# Fitting a nanobody to the surface of HypC

The patch of HypC covered by this nanobody is built from strands and loops, with oily side chains, a histidine and exposed backbone on offer. HypC is a small bacterial protein that helps hydrogenases mature.

Target sequence: MCLAVPGKLIEKKENTGVVELMGVKREVSLILCPSASVNDYVLVHAGFVIDVVDEEAALATIKLLQELEEKNAEHHFAN

Starting nanobody: QVQLQESGGGLVQAGGSLRLSCAASGSTSGISAMGWYRQAPGKEREFVAAISDIGVANYADSVKGRFTISRDNAKNTVYLQMNSLKPEDTAVYYCAVYYEDNVLPAYWGQGTQVTVSS

A model of the two together, with the target as the first chain:
């Protein structure tokens, strides 16, 4: 199962763009959501932007992802 | 490698309907979206419609309300129902597939001719 992942759209060119999440940049297709604009927070599924989301909701989700990443790193070092 | 097989093109009078199909076979795991592009004589290939593996779809403005894209994930097949056809829709229609790692279509079909007579 591939979850939709939030990020900030930082570049856009026609039907492609770049999304940033926690310092990691990823190229994405905008063909399914061409209304997304630079500086919008978006949801990414399987390499596609599928929706534009509210900034506050996106930041809350990003915070949860950061917390999960931190817990995963602790488990690797504890093992 | 992915093989794409298109069908359903033909000659139709203005106002008529056609249904295009495109079946993907081979290394189909990882296909994240499928879609249709078209190219009229003397013009560049243009986007028509695409649909993701979870059903999110988008259409070119010129076909919204007349064309409907759908897919059968179990068969790796995409369909394009084309209603209220106009002479301006005359083109070769190409099936395209996307993989998650590619922001542009990774594979293309050979194309199927759609001709709409006035």

On the target, the site includes strand residues T16, E27, V28, H45, F48 and I50, and loop residues I31, L32, P34 and A46. Numbering runs sequentially along each chain and follows no antibody scheme. CDR1, CDR2 and CDR3 are the nanobody's binding loops.

Each round makes one or more swaps in the parent, the best design so far. Swaps are always in the binder, and target residues are labelled as such. Every structure and outcome here is computed; nothing has been measured.

## Round 1: V56I

Q: True or false: relative to the parent, V56I is predicted to favor binding.

A: False; predicted binding is about the same. In CDR2, V56 rests against target L32 and I50. Isoleucine, one carbon larger, packs only on target I50, so the extra bulk brings no apparent benefit. Valine stays.

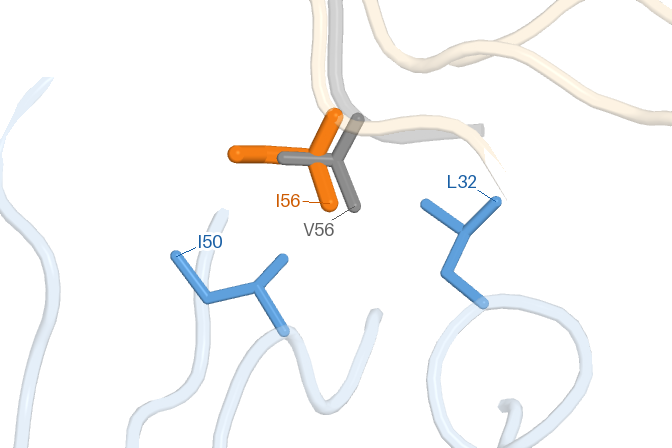
V56I near target L32 and I50, with the old side chain gray, the new one orange and target residues blue. Here and below, any dashes link polar atoms that lie close in one sampled model; a bond that most other predictions lack is treated as absent in the text.

## Round 2: Y98W

Q: How is the Y98W variant expected to bind compared with the parent?

A: More tightly. Y98 in CDR3 lies against target F48. Tryptophan keeps that contact and also reaches target I31, suggesting that its broader double ring covers more of this hydrophobic surface. This variant becomes the parent.

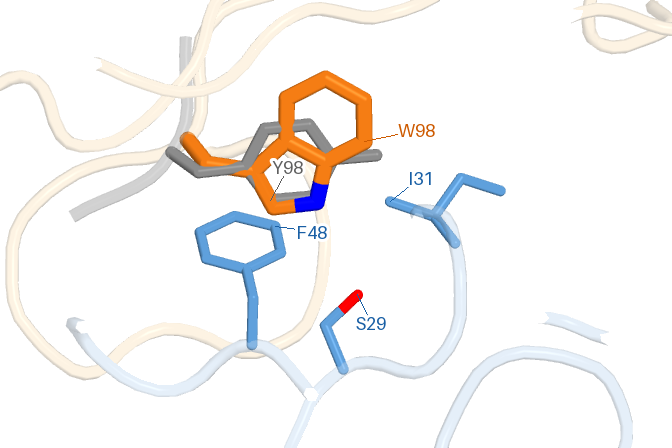
Y98W with target S29, I31 and F48.

## Round 3: V56F

Q: Does V56F disrupt the modelled association with HypC?

A: Yes, it weakens it. Valine in the current parent and the incoming phenylalanine both pack on target I50, so the contacts alone don't explain the drop. A rigid aromatic ring may be too bulky for a spot that tolerates isoleucine. The swap is dropped.

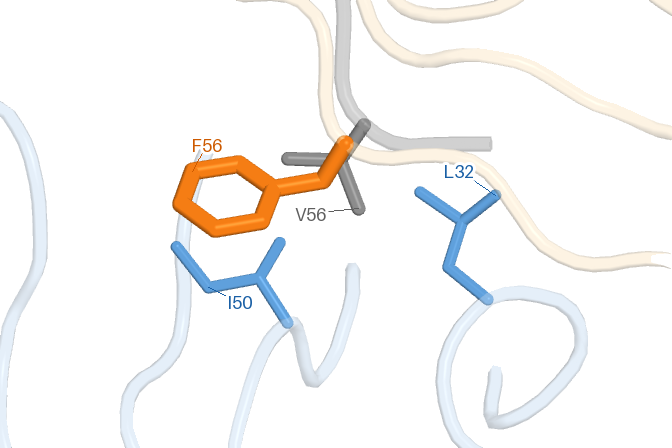
V56F beside target L32 and I50.

## Round 4: E100D

Q: True or false: E100D should improve predicted binding.

A: False; the prediction hardly moves. In this parent, E100 in CDR3 only grazes target A46, and aspartate does likewise. Shortening a peripheral side chain while keeping its charge appears to matter little. E100 remains.

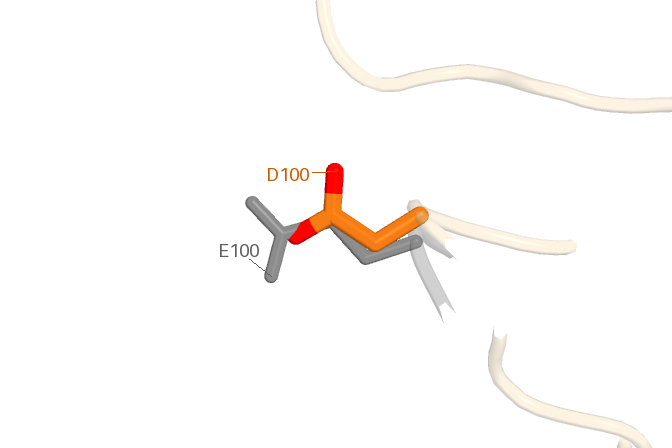
E100D, with no target residue close enough to draw.

## Round 5: S32K, A50V, D53N and W98M

Q: How does the variant with S32K, A50V, D53N and W98M fare in the prediction?

A: It binds far more weakly, with no reliable docked position. In the parent, S32 in CDR1 brushes target A46 and F48, while in CDR2, A50 skims target L32 and D53 hydrogen-bonds to target H45. W98 covers target I31 and F48. Losing that ring or adding a long, charged lysine could each hurt, but the effects can't be separated. None is kept.

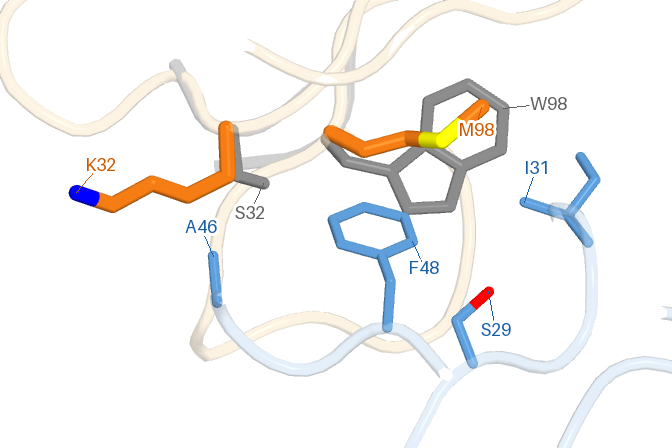
W98M and S32K with target S29, I31, A46 and F48.

## Round 6: A33Q, A50V, I54V and L104I

Q: Are A33Q, A50V, I54V and L104I together predicted to disrupt association?

A: Yes, severely, and the model cannot place the binder with confidence. The parent's A33 in CDR1 sits on target F48, and I54 in CDR2 on target H45. A50 and CDR3's L104 lightly touch target L32 and T16, respectively. Glutamine might crowd a hydrophobic spot, though any of the swaps could contribute. The parent stands.

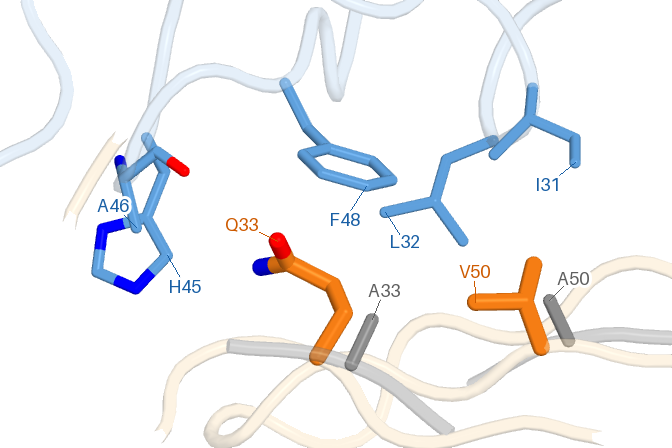
A33Q and A50V among target I31, L32, H45, A46 and F48.

## Round 7: N58K

Q: True or false: N58K would favor binding in the model.

A: False; it strongly disfavors it, leaving no trustworthy pose. N58 in CDR2 hydrogen-bonds to the backbone of target I31 and nestles against target L32 and P34. Lysine is longer and charged, and probably cannot reproduce the fit of that compact amide. Asparagine stays.

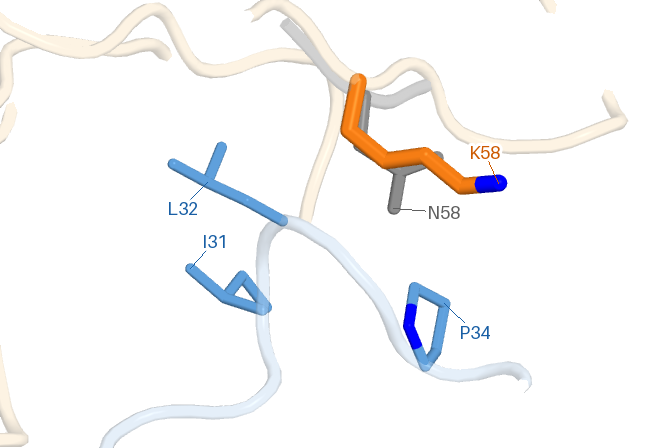
N58K next to target I31, L32 and P34.

## Round 8: S32D, A33R, A50S and L104F

Q: How does predicted binding change with S32D, A33R, A50S and L104F?

A: It becomes much weaker, and the binding position is uncertain. The parent's S32 and A33 lie by target F48, with A50 near target L32 and L104 near target T16. Placing charges beside an aromatic ring is a plausible liability, but nothing isolates it from the other changes. All are discarded.

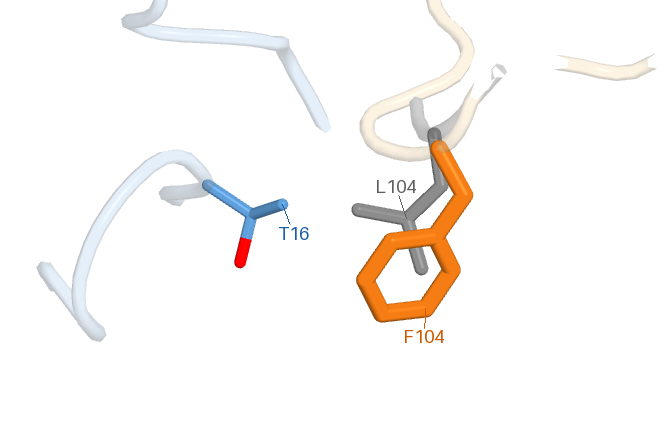
L104F near target T16, with the variant laid onto the earlier design's pose.

## Round 9: P105R

Q: Does P105R disrupt the computed association?

A: No, it promotes it. Neither proline nor arginine at this CDR3 position holds a steady contact with HypC, so the effect looks indirect. Binder S32, E100 and V103 gain packing on target F48, A46 and G47, respectively. Meanwhile, framework residue F47 leaves target I31, and V103 leaves target E27. Removing proline's backbone constraint may let the loop settle differently. R105 joins the parent.

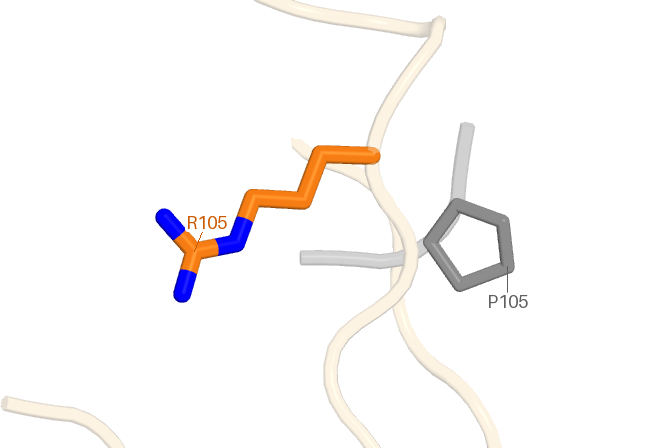
P105R, with no target residue near enough to show.

## Round 10: S32A, A33V, V56T and V103P

Q: True or false: combining S32A, A33V, V56T and V103P is expected to favor binding.

A: True. V33 keeps alanine's contact with target F48 and adds target L32. T56, similar to valine in shape, holds target I50 and also meets target L32. A32 touches target F48 more lightly than serine did. P103 covers the same stretch as valine, target V28, S29, G47 and F48, while binder D101 gains packing and a backbone-to-backbone hydrogen bond with target A46.

Fuller hydrophobic packing and a stiffer CDR3 could both help, but no swap can take sole credit. All four carry forward.

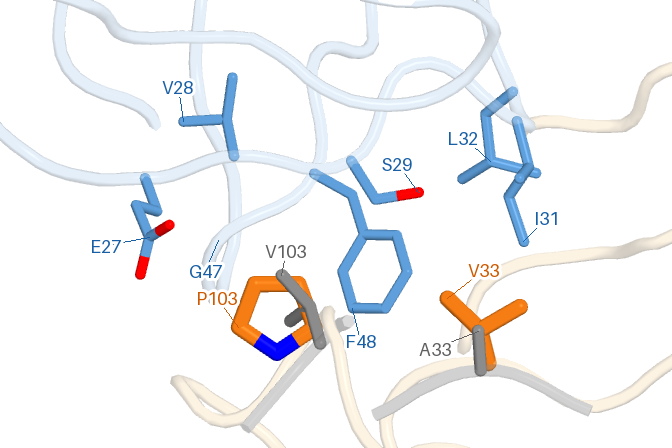
V103P and A33V with target E27, V28, S29, I31, L32, G47 and F48.

## Round 11: N58D

Q: How is the N58D variant predicted to bind relative to the parent?

A: More weakly. Aspartate still packs on target L32 and P34, but the hydrogen bond to target I31's backbone disappears. Asparagine can donate a hydrogen bond and charged aspartate cannot, which is a likely explanation. Among other shifts, binder D101 loses its hold on target A46. N58 is retained.

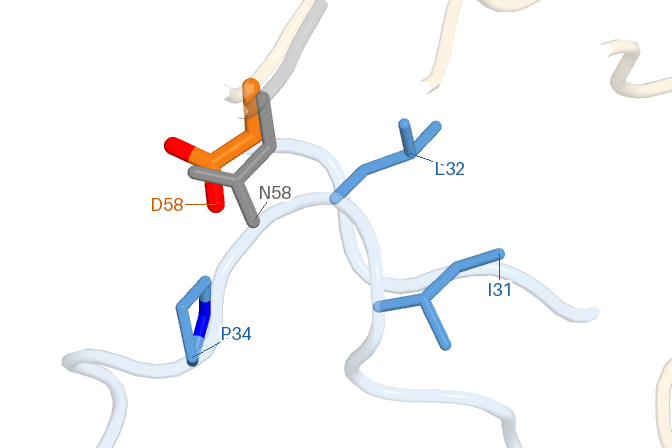
N58D beside target I31, L32 and P34.

## Round 12: I54T

Q: Is I54T expected to disrupt association?

A: Yes, predicted binding weakens. I54 packs against target H45, whereas the smaller, more polar threonine only brushes target M1 and H45. Binder T56 also slips off target L32. The histidine ring seems to benefit from a substantial hydrophobic neighbor, and isoleucine stays.

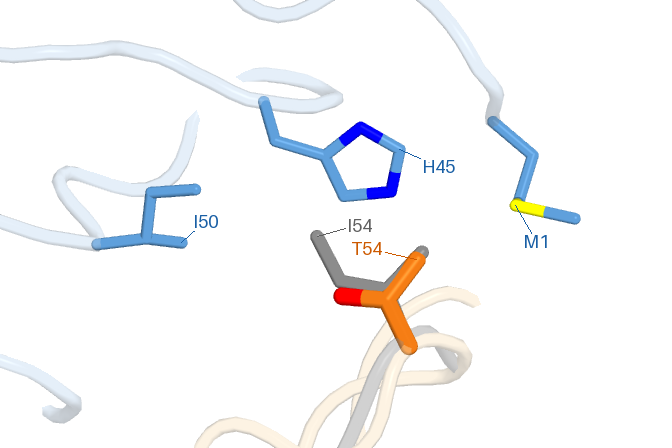
I54T with target M1, H45 and I50.

## Round 13: S52A

Q: True or false: S52A would strengthen modelled binding.

A: False; it is essentially unaffected. Serine and alanine at this CDR2 position both just graze target L32, so the hydroxyl appears dispensable. Binder I54 picks up target I50 while T56 lets go of target L32, with no clear net effect. The parent keeps serine.

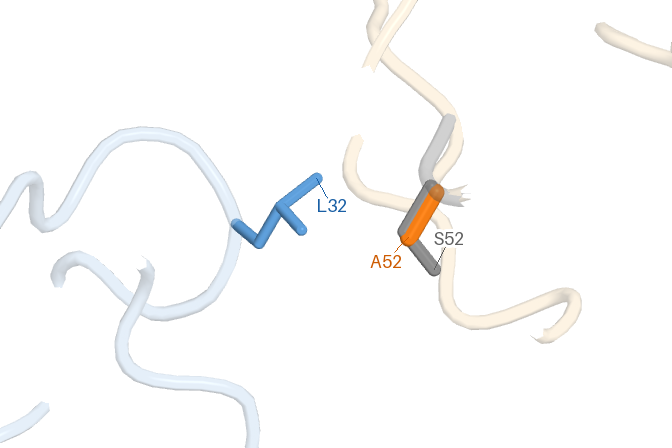
S52A near target L32.

## Round 14: D53Y

Q: How does the D53Y variant's predicted binding compare with the parent's?

A: It is far weaker. Aspartate's hydrogen bond to target H45 vanishes, and tyrosine packs on target C2 instead. Binder T56 also loses target L32, and D101 loses target A46. New packing by A32 on target F48 and L104 on target S29 does not make up the difference. A large ring seems a poor substitute for a short polar partner to the histidine, and D53 stays.

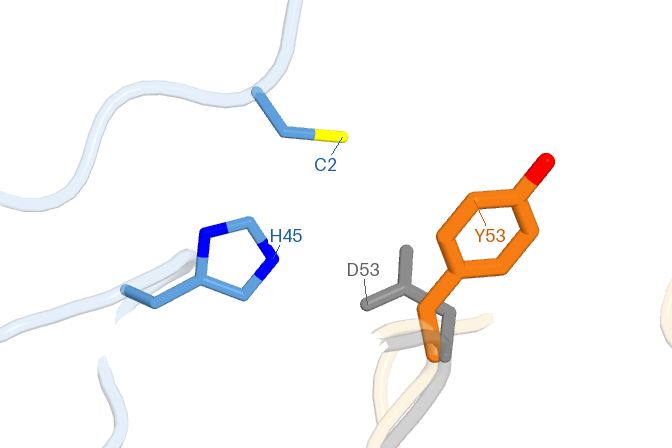
D53Y with target C2 and H45.

## Round 15: D53F, N58T, D101L and P103D

Q: Do D53F, N58T, D101L and P103D disrupt the predicted association?

A: Yes, badly, and no convincing docked pose emerges. In the parent, D53, N58 and D101 hydrogen-bond to target H45, I31 and A46, respectively, and P103 lies over target V28, S29, G47 and F48. Phenylalanine cannot supply aspartate's bond, and a charge at 103 would face a largely nonpolar patch. Their individual costs are unknown, and the set is dropped.

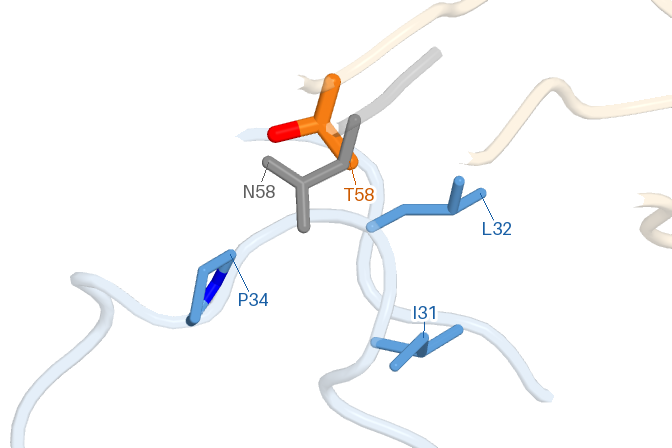
N58T near target I31, L32 and P34.

## Round 16: D101T

Q: True or false: the model favors D101T over the parent.

A: False; predicted binding is about level. D101's packing and backbone hydrogen bond with target A46 are lost, and threonine makes no lasting contact. Binder P103 also leaves target V28 and S29, while A32 gains target F48 and L104 gains target S29. Either these gains compensate or the bond contributes little. Aspartate remains.

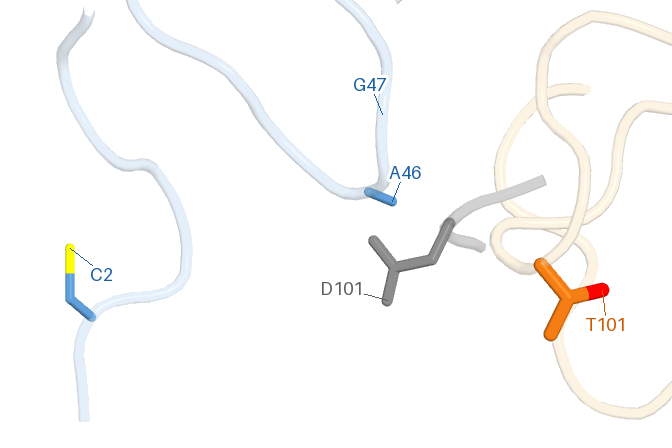
D101T with target C2, A46 and G47.

## Round 17: A50M, I51Y, I54V and D101E

Q: How is a variant carrying A50M, I51Y, I54V and D101E expected to bind?

A: Much more weakly than the parent, and without a dependable pose. The parent's A50 and I51 in CDR2 both skim target L32, I54 rests on target H45, and D101 meets target A46. Methionine and tyrosine might crowd the interface or distort the loop, but the contacts identify no single cause. Nothing carries forward.

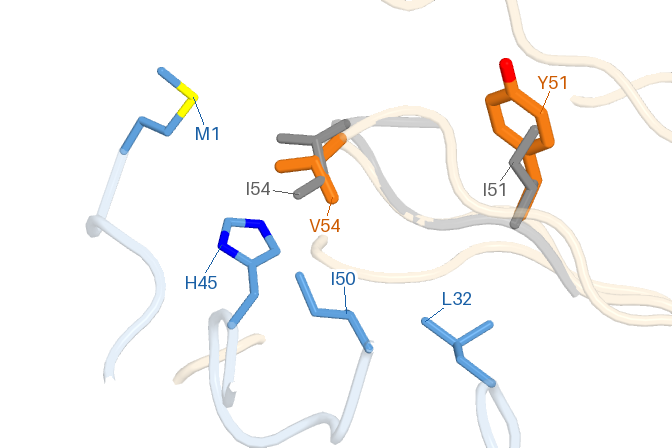
I54V and I51Y near target M1, L32, H45 and I50, with the variant laid onto the earlier design's pose.

## Round 18: D53N, T56S, E100Y and D101Y

Q: Do D53N, T56S, E100Y and D101Y disrupt association in the model?

A: Yes, greatly. N53 preserves the hydrogen bond to target H45, and Y100 packs on target A46, which glutamate only grazed. However, S56 keeps target I50 but loses target L32, Y101 gives up aspartate's contacts with target A46, and P103 leaves target V28 and S29. Similar losses were tolerated in rounds 13 and 16, so they don't fully explain the drop. The parent is unchanged.

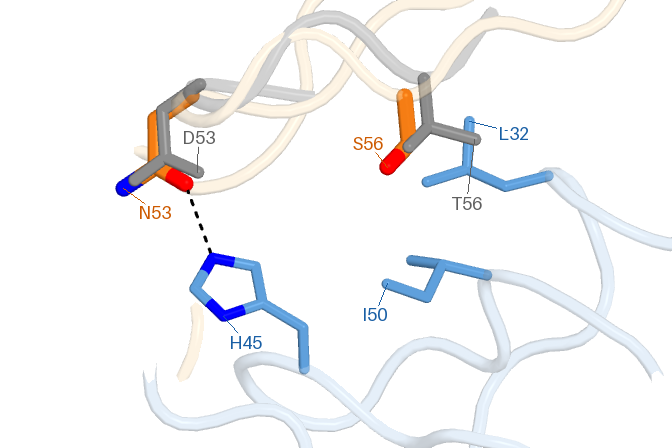
T56S and D53N with target L32, H45 and I50.

## The resulting design

The best design is the one from round 10, carrying S32A, A33V, V56T, Y98W, V103P and P105R. It is predicted to bind far better than the starting nanobody, with a confidently modelled interface.

Final nanobody: QVQLQESGGGLVQAGGSLRLSCAASGSTSGIAVMGWYRQAPGKEREFVAAISDIGTANYADSVKGRFTISRDNAKNTVYLQMNSLKPEDTAVYYCAVWYEDNPLRAYWGQGTQVTVSS

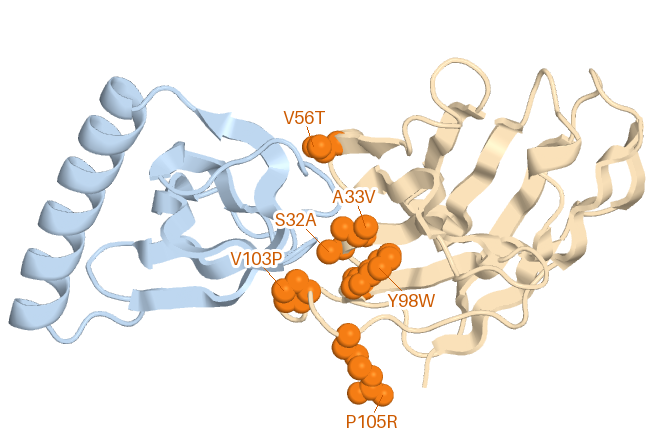
The final complex, with the target pale blue, the binder pale orange and side chains that differ from the start shown as orange spheres.

## What HypC wants from a binder

The predictions favor hydrophobic cover over target I31, L32 and F48. Tryptophan at binder position 98 helps on its own. V33 and P103, which arrived as part of a group, also sit on target F48, and L104 extends the interface to target T16 and E27. Position 56 suits a modest branched side chain facing target I50, and position 54 prefers isoleucine to threonine against target H45.

The favored polar contacts come from short side chains: asparagine at 58 for the backbone of target I31, and aspartate at 53 for target H45. D101's backbone bond with target A46 appears more expendable, and conservative swaps at 52 and 100 make little difference. Arginine is preferred to proline at 105, apparently indirectly.

The predictions argue against phenylalanine at 56, tyrosine at 53, and lysine or aspartate at 58. Charges at 32, 33 or 103 and extra bulk at 50 or 51 also deserve caution, though that evidence comes only from combined swaps.